# Mutating a minibinder against Lactococcus adenylate kinase

The binder covers a patch of Lactococcus adenylate kinase where β-strands meet helices near the C-terminus, a surface mixing aromatic, aliphatic and charged side chains. It has three helices, and the second makes most of the starting contacts.

Target sequence: MKIVIIGDSGSGKSTLARKISEKNGIPVFHQDTVWLKTLSKEAVRESTQSFLFQNKGSWIIDGNYRDSIELKLPQADFVLWLQISPLKALYRVIIRSIKRRMGKRKPDIPEDFTEKFDKEWLEFLNYVWHSPKRNKISLGEKIDEFDKWNQTYVIRNKKDKDNAIKIIHTAYYFDKNKKRMSA

Starting binder: SEEAEEELDREIAKELIEGAEAAMKNPDPEERRREVQSFIVLMEYYSGKSKRLKEAFADPLKKAKEFQKKVAA

Structure prediction before any mutation:
Amino acid sequence: MKIVIIGDSGSGKSTLARKISEKNGIPVFHQDTVWLKTLSKEAVRESTQSFLFQNKGSWIIDGNYRDSIELKLPQADFVLWLQISPLKALYRVIIRSIKRRMGKRKPDIPEDFTEKFDKEWLEFLNYVWHSPKRNKISLGEKIDEFDKWNQTYVIRNKKDKDNAIKIIHTAYYFDKNKKRMSA
Amino acid sequence: SEEAEEELDREIAKELIEGAEAAMKNPDPEERRREVQSFIVLMEYYSGKSKRLKEAFADPLKKAKEFQKKVAA
């Protein structure tokens, strides 16, 4: 059972991946862990290849990483796609901005991104408002390229997330029963 | 045994086909979308596991996918 988890930053991809891994005993790789350590797309690609070499049976890969997606998406039995609403994306930016104003000032913050509510701030909010749509188009093009729409389950809320966990566990349960009955 | 495996495949087919049919009749649009898609991805997965299941799911998958397209539009 081979599971690809993709979606917007901060959508809960790694939490979902860990829950599925722990519940079903499936090895998981979090691509963001390598990205955050290295800031290298090549390092992410290489560690993804290494993980796939070590785990030829069942696996979970958590991450978008479109320039290495051909390593994982063609093999995927399930694609779990977390989609954040534009309102949630906007909320996160506003809360982050408020925290920066209320939080500790860093002495070396480049001058002057002042969190003013001016024309540039409104243009940035408009960019953030459309970010989930851009990500949907970009990742949708990859799903289309590899013909994986029929393996894709879209997650927009907590009920969708809980149901995705149930889908994987149902498949794991049936697979265990088939294997036991064949022995 | 092969006989036990064939019986399990029939049970999987029954559960997923009946589930998909029931899901398409759910009056709640959000639950309906969620449940129909659940059965599509499960039927796709098991269609890759055996020829028997692939044949059993051919028509139910076509119906469920057509249903989901109409709802998405």

All structures and effects here come from computational prediction, and real binding may differ.

Each candidate is made from, and compared with, the template: the best design so far. Mutations are always in the 73-residue binder, and any residue numbered above 73 belongs to the target.

## 1. Tyr45Glu

What's the likely effect of Tyr45Glu?

Prediction: Likely a large loss in binding. Tyr45, in helix 2, lies against the target's Asp77, Phe78 and Ala171 and hydrogen-bonds to Asp175. The variant cannot be placed reliably, perhaps because glutamate removes the ring and puts negative charge between two aspartates.

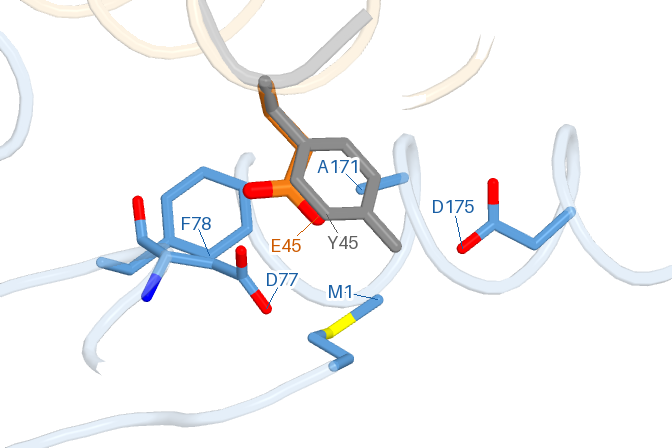
Tyr45Glu overlaid on the template's pose near Asp77, Phe78 and Asp175, with the old side chain gray, the new one orange and target residues blue. The close-ups each come from a single predicted structure, whose polar contacts are dashed; a bond that most other predictions lack is treated as absent in the text.

## 2. Ile12Asp/Tyr46Trp/Lys49Phe

Is binding diminished in the Ile12Asp/Tyr46Trp/Lys49Phe variant?

Prediction: Yes, greatly, and its position on the target becomes uncertain. In the template, Ile12 in helix 1 touches Phe174 and Lys178. In helix 2, Tyr46 meets Phe174 and hydrogen-bonds to Asp175 and the Ala171 backbone, while Lys49 grazes Asp175. Lost nonpolar contact or crowding could be responsible, but no single mutation can be blamed.

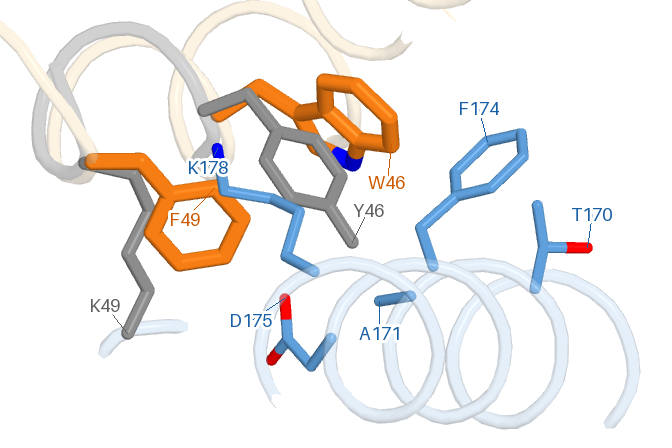
Tyr46Trp and Lys49Phe overlaid on the template's pose near Ala171, Phe174 and Asp175.

## 3. Val41Ala

In your view, is Val41Ala a gain or a loss for binding?

Prediction: Seemingly a large loss. Val41, midway along helix 2, nestles among the target's Phe78, Gln151 and Ile167. Alanine yields no dependable complex, probably because it leaves this largely hydrophobic space underfilled.

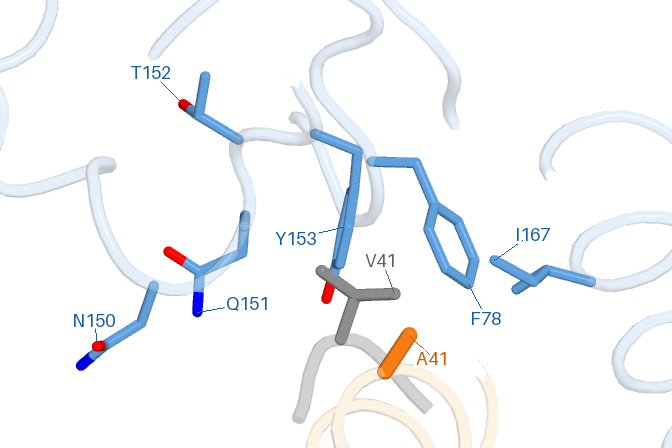
Val41Ala near Phe78, Gln151 and Ile167.

## 4. Gln37Met

Gain, loss or no change from Gln37Met?

Prediction: Gain. Gln37, in helix 2, touches Tyr153 and hydrogen-bonds to the Thr152 backbone. Methionine gives up that bond but keeps the ring contact, which may suit its flexible, nonpolar chain. This becomes the template.

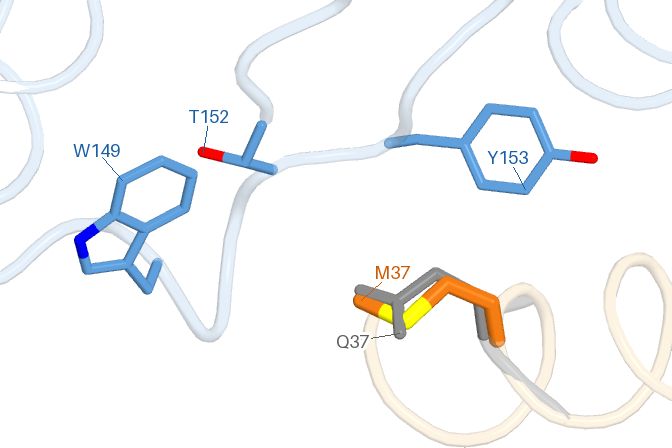
Gln37Met beside Thr152 and Tyr153.

## 5. Met37His

Briefly, what is the expected effect of Met37His on binding?

Prediction: Expected to diminish binding sharply. Methionine rests against the target's Tyr153, whereas with histidine no convincing arrangement emerges. A rigid ring may fit poorly against this strand.

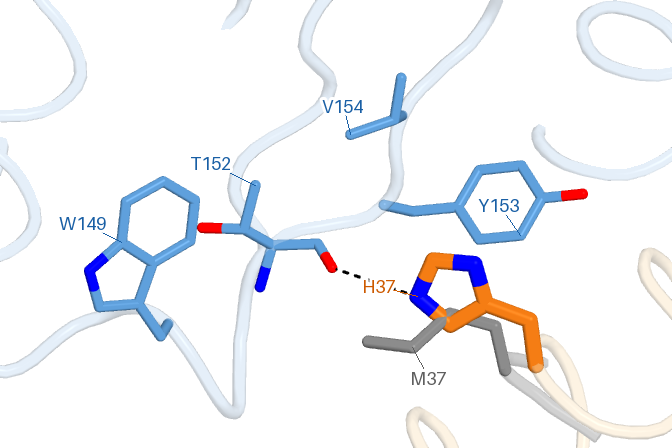
Met37His near Thr152, Tyr153 and Val154.

## 6. Tyr45Gln

Tyr45Gln would impair recognition of the target. True?

Prediction: True, and severely. Tyrosine's contacts with Phe78, Ala171 and the two aspartates give way to an uncertain complex. Since neutral glutamine fares badly too, charge repulsion seems insufficient to explain candidate 1. The ring and its hydroxyl probably matter.

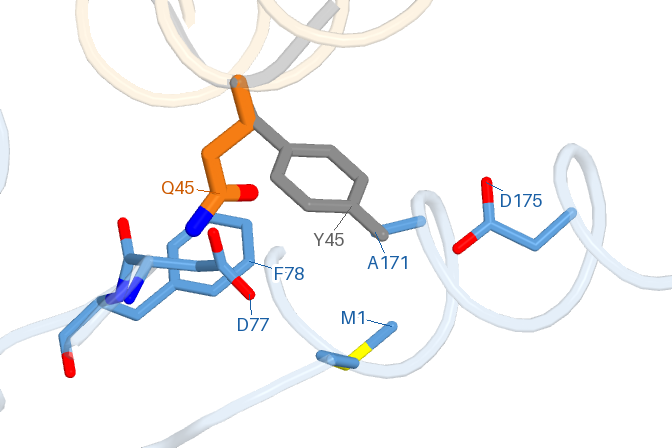
Tyr45Gln overlaid on the template's pose near Asp77, Phe78, Ala171 and Asp175.

## 7. Ile12Leu

What's the likely effect of Ile12Leu?

Prediction: Likely no real change. Leucine keeps isoleucine's contact with Phe174 and drops the one with Lys178. Either hydrophobic shape seems adequate beside the target's ring, and the template keeps Ile12.

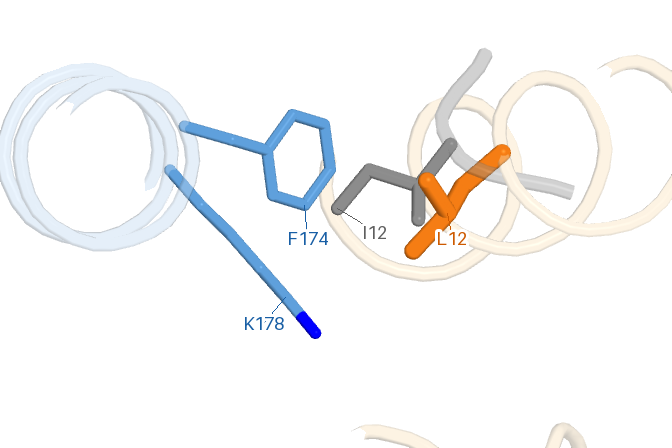
Ile12Leu beside Phe174 and Lys178.

## 8. Lys65Leu

Is binding diminished in the Lys65Leu variant?

Prediction: No, it is enhanced. Lys65, in helix 3, only brushes the target's Asn150, whereas leucine settles against it. The binder's Glu44 also gains a hydrogen bond to Gln151. A snugger fit here may explain the gain, and Leu65 is carried forward.

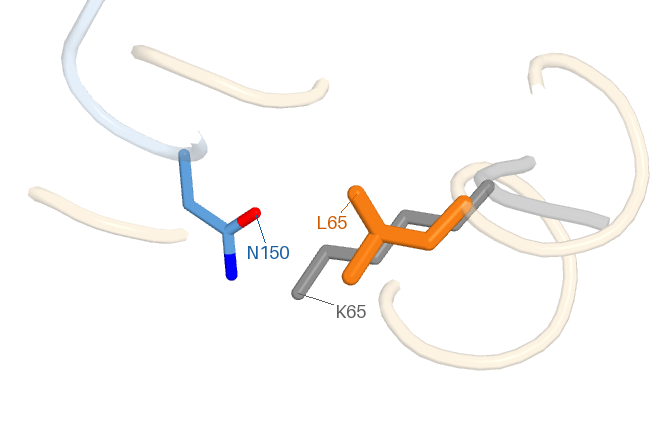
Lys65Leu beside Asn150.

## 9. Glu11Lys

Would you call Glu11Lys a gain or a loss for binding?

Prediction: Seemingly neither. Position 11, in helix 1, has no lasting target contact with either charge. Some contacts shift elsewhere, but the template stays.

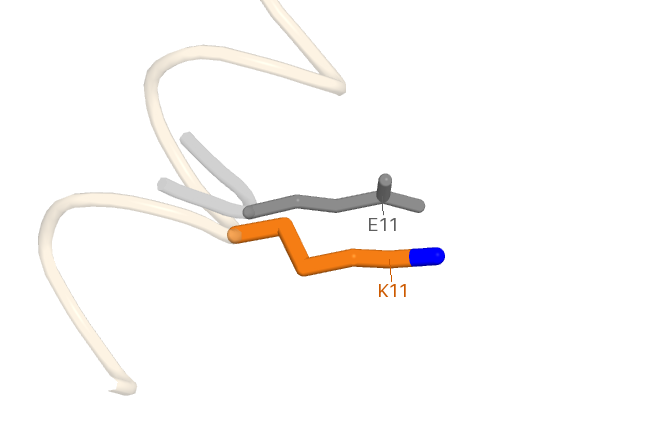
Glu11Lys, with no target residue close enough to draw.

## 10. Glu11Lys/Met37Gln/Glu44Ser

Gain, loss or no change from Glu11Lys/Met37Gln/Glu44Ser?

Prediction: Gain. Lys11 still makes no steady target contact. The restored Gln37 keeps methionine's contact with Tyr153 and adds a hydrogen bond to the Val154 backbone. In helix 2, Ser44 trades glutamate's bond to Gln151 for one to the Asn150 backbone.

Glu11Lys alone makes no real difference, which suggests a role for the other two, though their shares are unknown. All three enter the template.

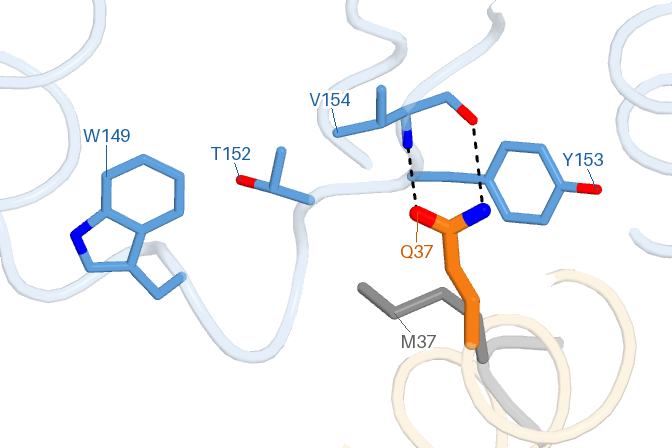
Met37Gln near Tyr153 and Val154.

## 11. Asn26Ile

In short, how is Asn26Ile expected to affect binding?

Prediction: Expected to have no real effect. Neither side chain engages the target from this binder loop, so the added hydrophobic surface finds no partner there. Asn26 stays.

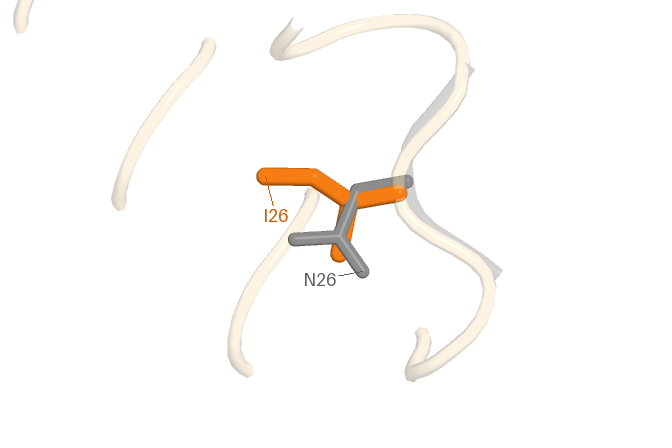
Asn26Ile, with no target residue near enough to show.

## 12. Arg34Phe/Gln37Tyr/Val41His

Arg34Phe/Gln37Tyr/Val41His would impair recognition. True?

Prediction: True, it would be badly impaired, with no trustworthy placement. In the template's helix 2, Arg34 forms a salt bridge with Asp160, Gln37 bonds to the Val154 backbone, and Val41 meets Phe78, Gln151 and Tyr153. The new rings cannot supply that salt bridge and may crowd the surface, but their effects cannot be separated.

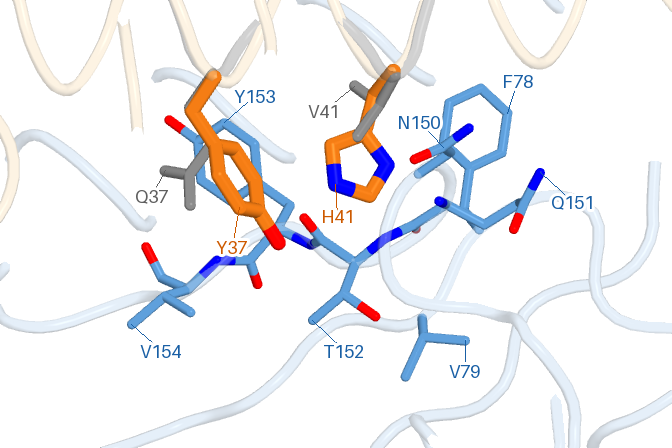
Gln37Tyr and Val41His overlaid on the template's pose near Phe78, Gln151, Tyr153 and Val154.

## 13. Tyr46Phe

What's the likely effect of Tyr46Phe?

Prediction: Likely little change. By now Tyr46 has lost its starting hydrogen bonds and simply leans on Phe174. Phenylalanine keeps that contact and adds Ala171, so the hydroxyl appears dispensable. The template retains tyrosine.

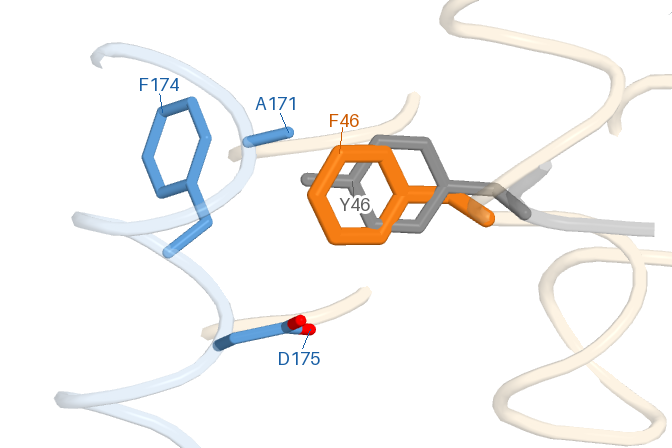
Tyr46Phe beside Ala171 and Phe174.

## 14. Gln37Trp

Is binding diminished in the Gln37Trp variant?

Prediction: Yes, greatly. Tryptophan still touches Tyr153 but loses Val154 and its backbone hydrogen bond, and the binder's Ile40 leaves Asn150. Methionine does well without such a bond, so an ill-fitting ring is the likelier cause, as with histidine.

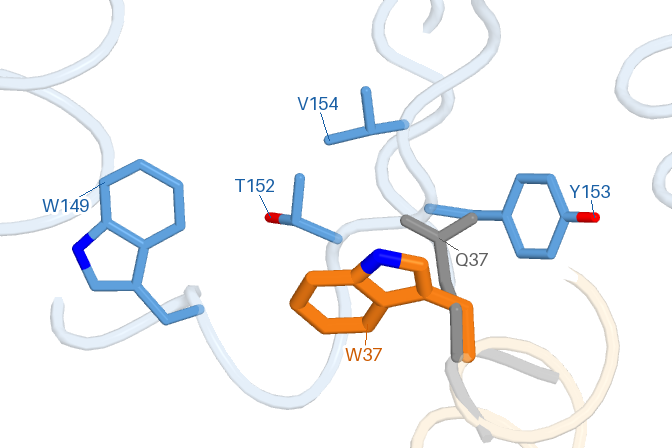
Gln37Trp near Tyr153 and Val154.

## 15. Glu30Gln/Arg34Asn/Val41Phe

Does Glu30Gln/Arg34Asn/Val41Phe look like a gain or a loss for binding?

Prediction: Seemingly a large loss, leaving the binding mode unresolved. In the template, Glu30, early in helix 2, hydrogen-bonds to Asn157 and sits near the like-charged Asp160. Glutamine could ease that repulsion, but Asn34 cannot replace arginine's salt bridge to Asp160, and Phe41 may overfill valine's space by Phe78. Which matters most is unknown.

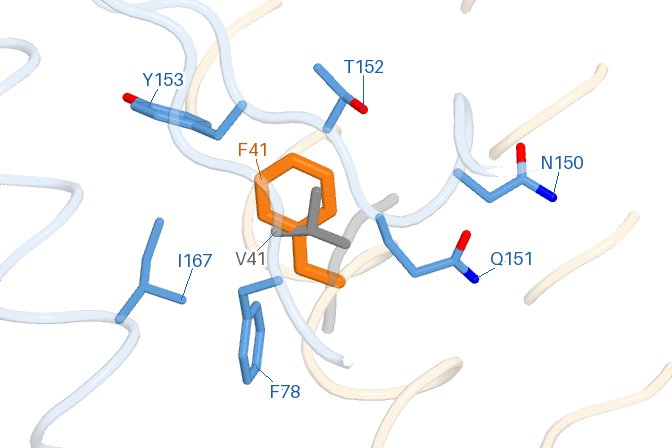
Val41Phe near Phe78, Gln151, Tyr153 and Ile167.

## 16. Pro60Phe

Gain, loss or no change from Pro60Phe?

Prediction: Gain. Position 60, in helix 3, has no steady target contact before or after, so direct contacts do not explain it. Elsewhere, the binder's Arg33 gains a hydrogen bond to the Val154 backbone, and its Leu8 shifts from Phe174 and Lys178 to Met181. Removing proline may let the helices settle differently. Phe60 joins the template.

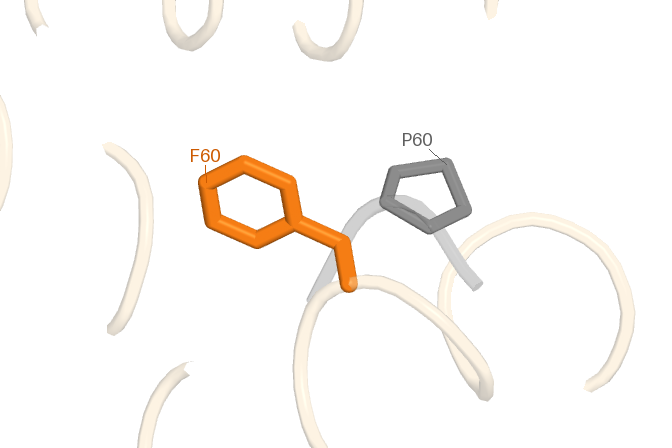
Pro60Phe, with no target residue close enough to draw.

## 17. Ser44Asp

What is the expected effect of Ser44Asp on binding?

Prediction: Expected to have no real effect. Aspartate keeps serine's contact with Asn150 and adds a hydrogen bond to Gln151, while the binder's Lys49 gains a salt bridge with Asp175. The extra polar contacts may only repay the cost of shedding water. Ser44 stays.

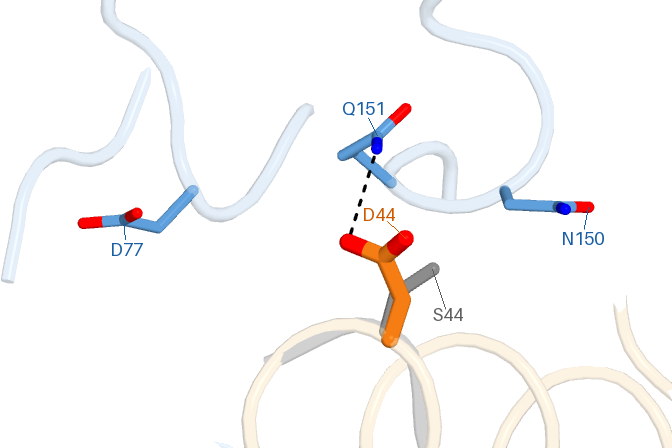
Ser44Asp near Asp77, Asn150 and Gln151.

## The best design

Candidate 16 is the best overall, predicted to bind far better than the start, with a confidently modelled interface. It carries Glu11Lys/Glu44Ser/Pro60Phe/Lys65Leu, and position 37 is back to glutamine.

Final binder: SEEAEEELDRKIAKELIEGAEAAMKNPDPEERRREVQSFIVLMSYYSGKSKRLKEAFADFLKKALEFQKKVAA

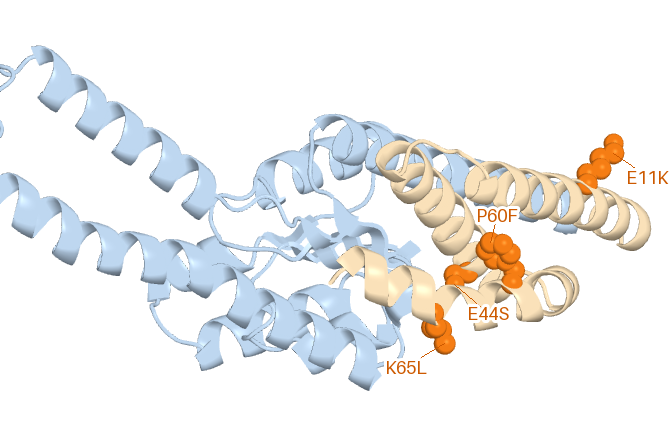
The final complex, with the target pale blue, the binder pale orange and side chains that differ from the start as orange spheres.

## What this target wants from a binder

The predictions favor an interface carried by helix 2. Position 41 suits valine, against the target's Phe78 and Ile167, and position 45 suits tyrosine, reaching Phe78 and Asp175. Position 37 prefers a flexible, unbranched glutamine or methionine beside Tyr153. Arg34 pairs with Asp160 and seems worth keeping, though it is never mutated alone.

Around this core, the target's Phe174 accepts isoleucine or leucine at 12 and tyrosine or phenylalanine at 46. Near Asn150, the models favor leucine at 65 and accept a small polar residue at 44. They also prefer phenylalanine to proline at 60, apparently for indirect reasons.

The predictions argue against rings at 37, alanine at 41, and glutamate or glutamine at 45. Larger side chains at 41 and aspartate at 12 are also suspect, although the evidence comes only from combined mutations.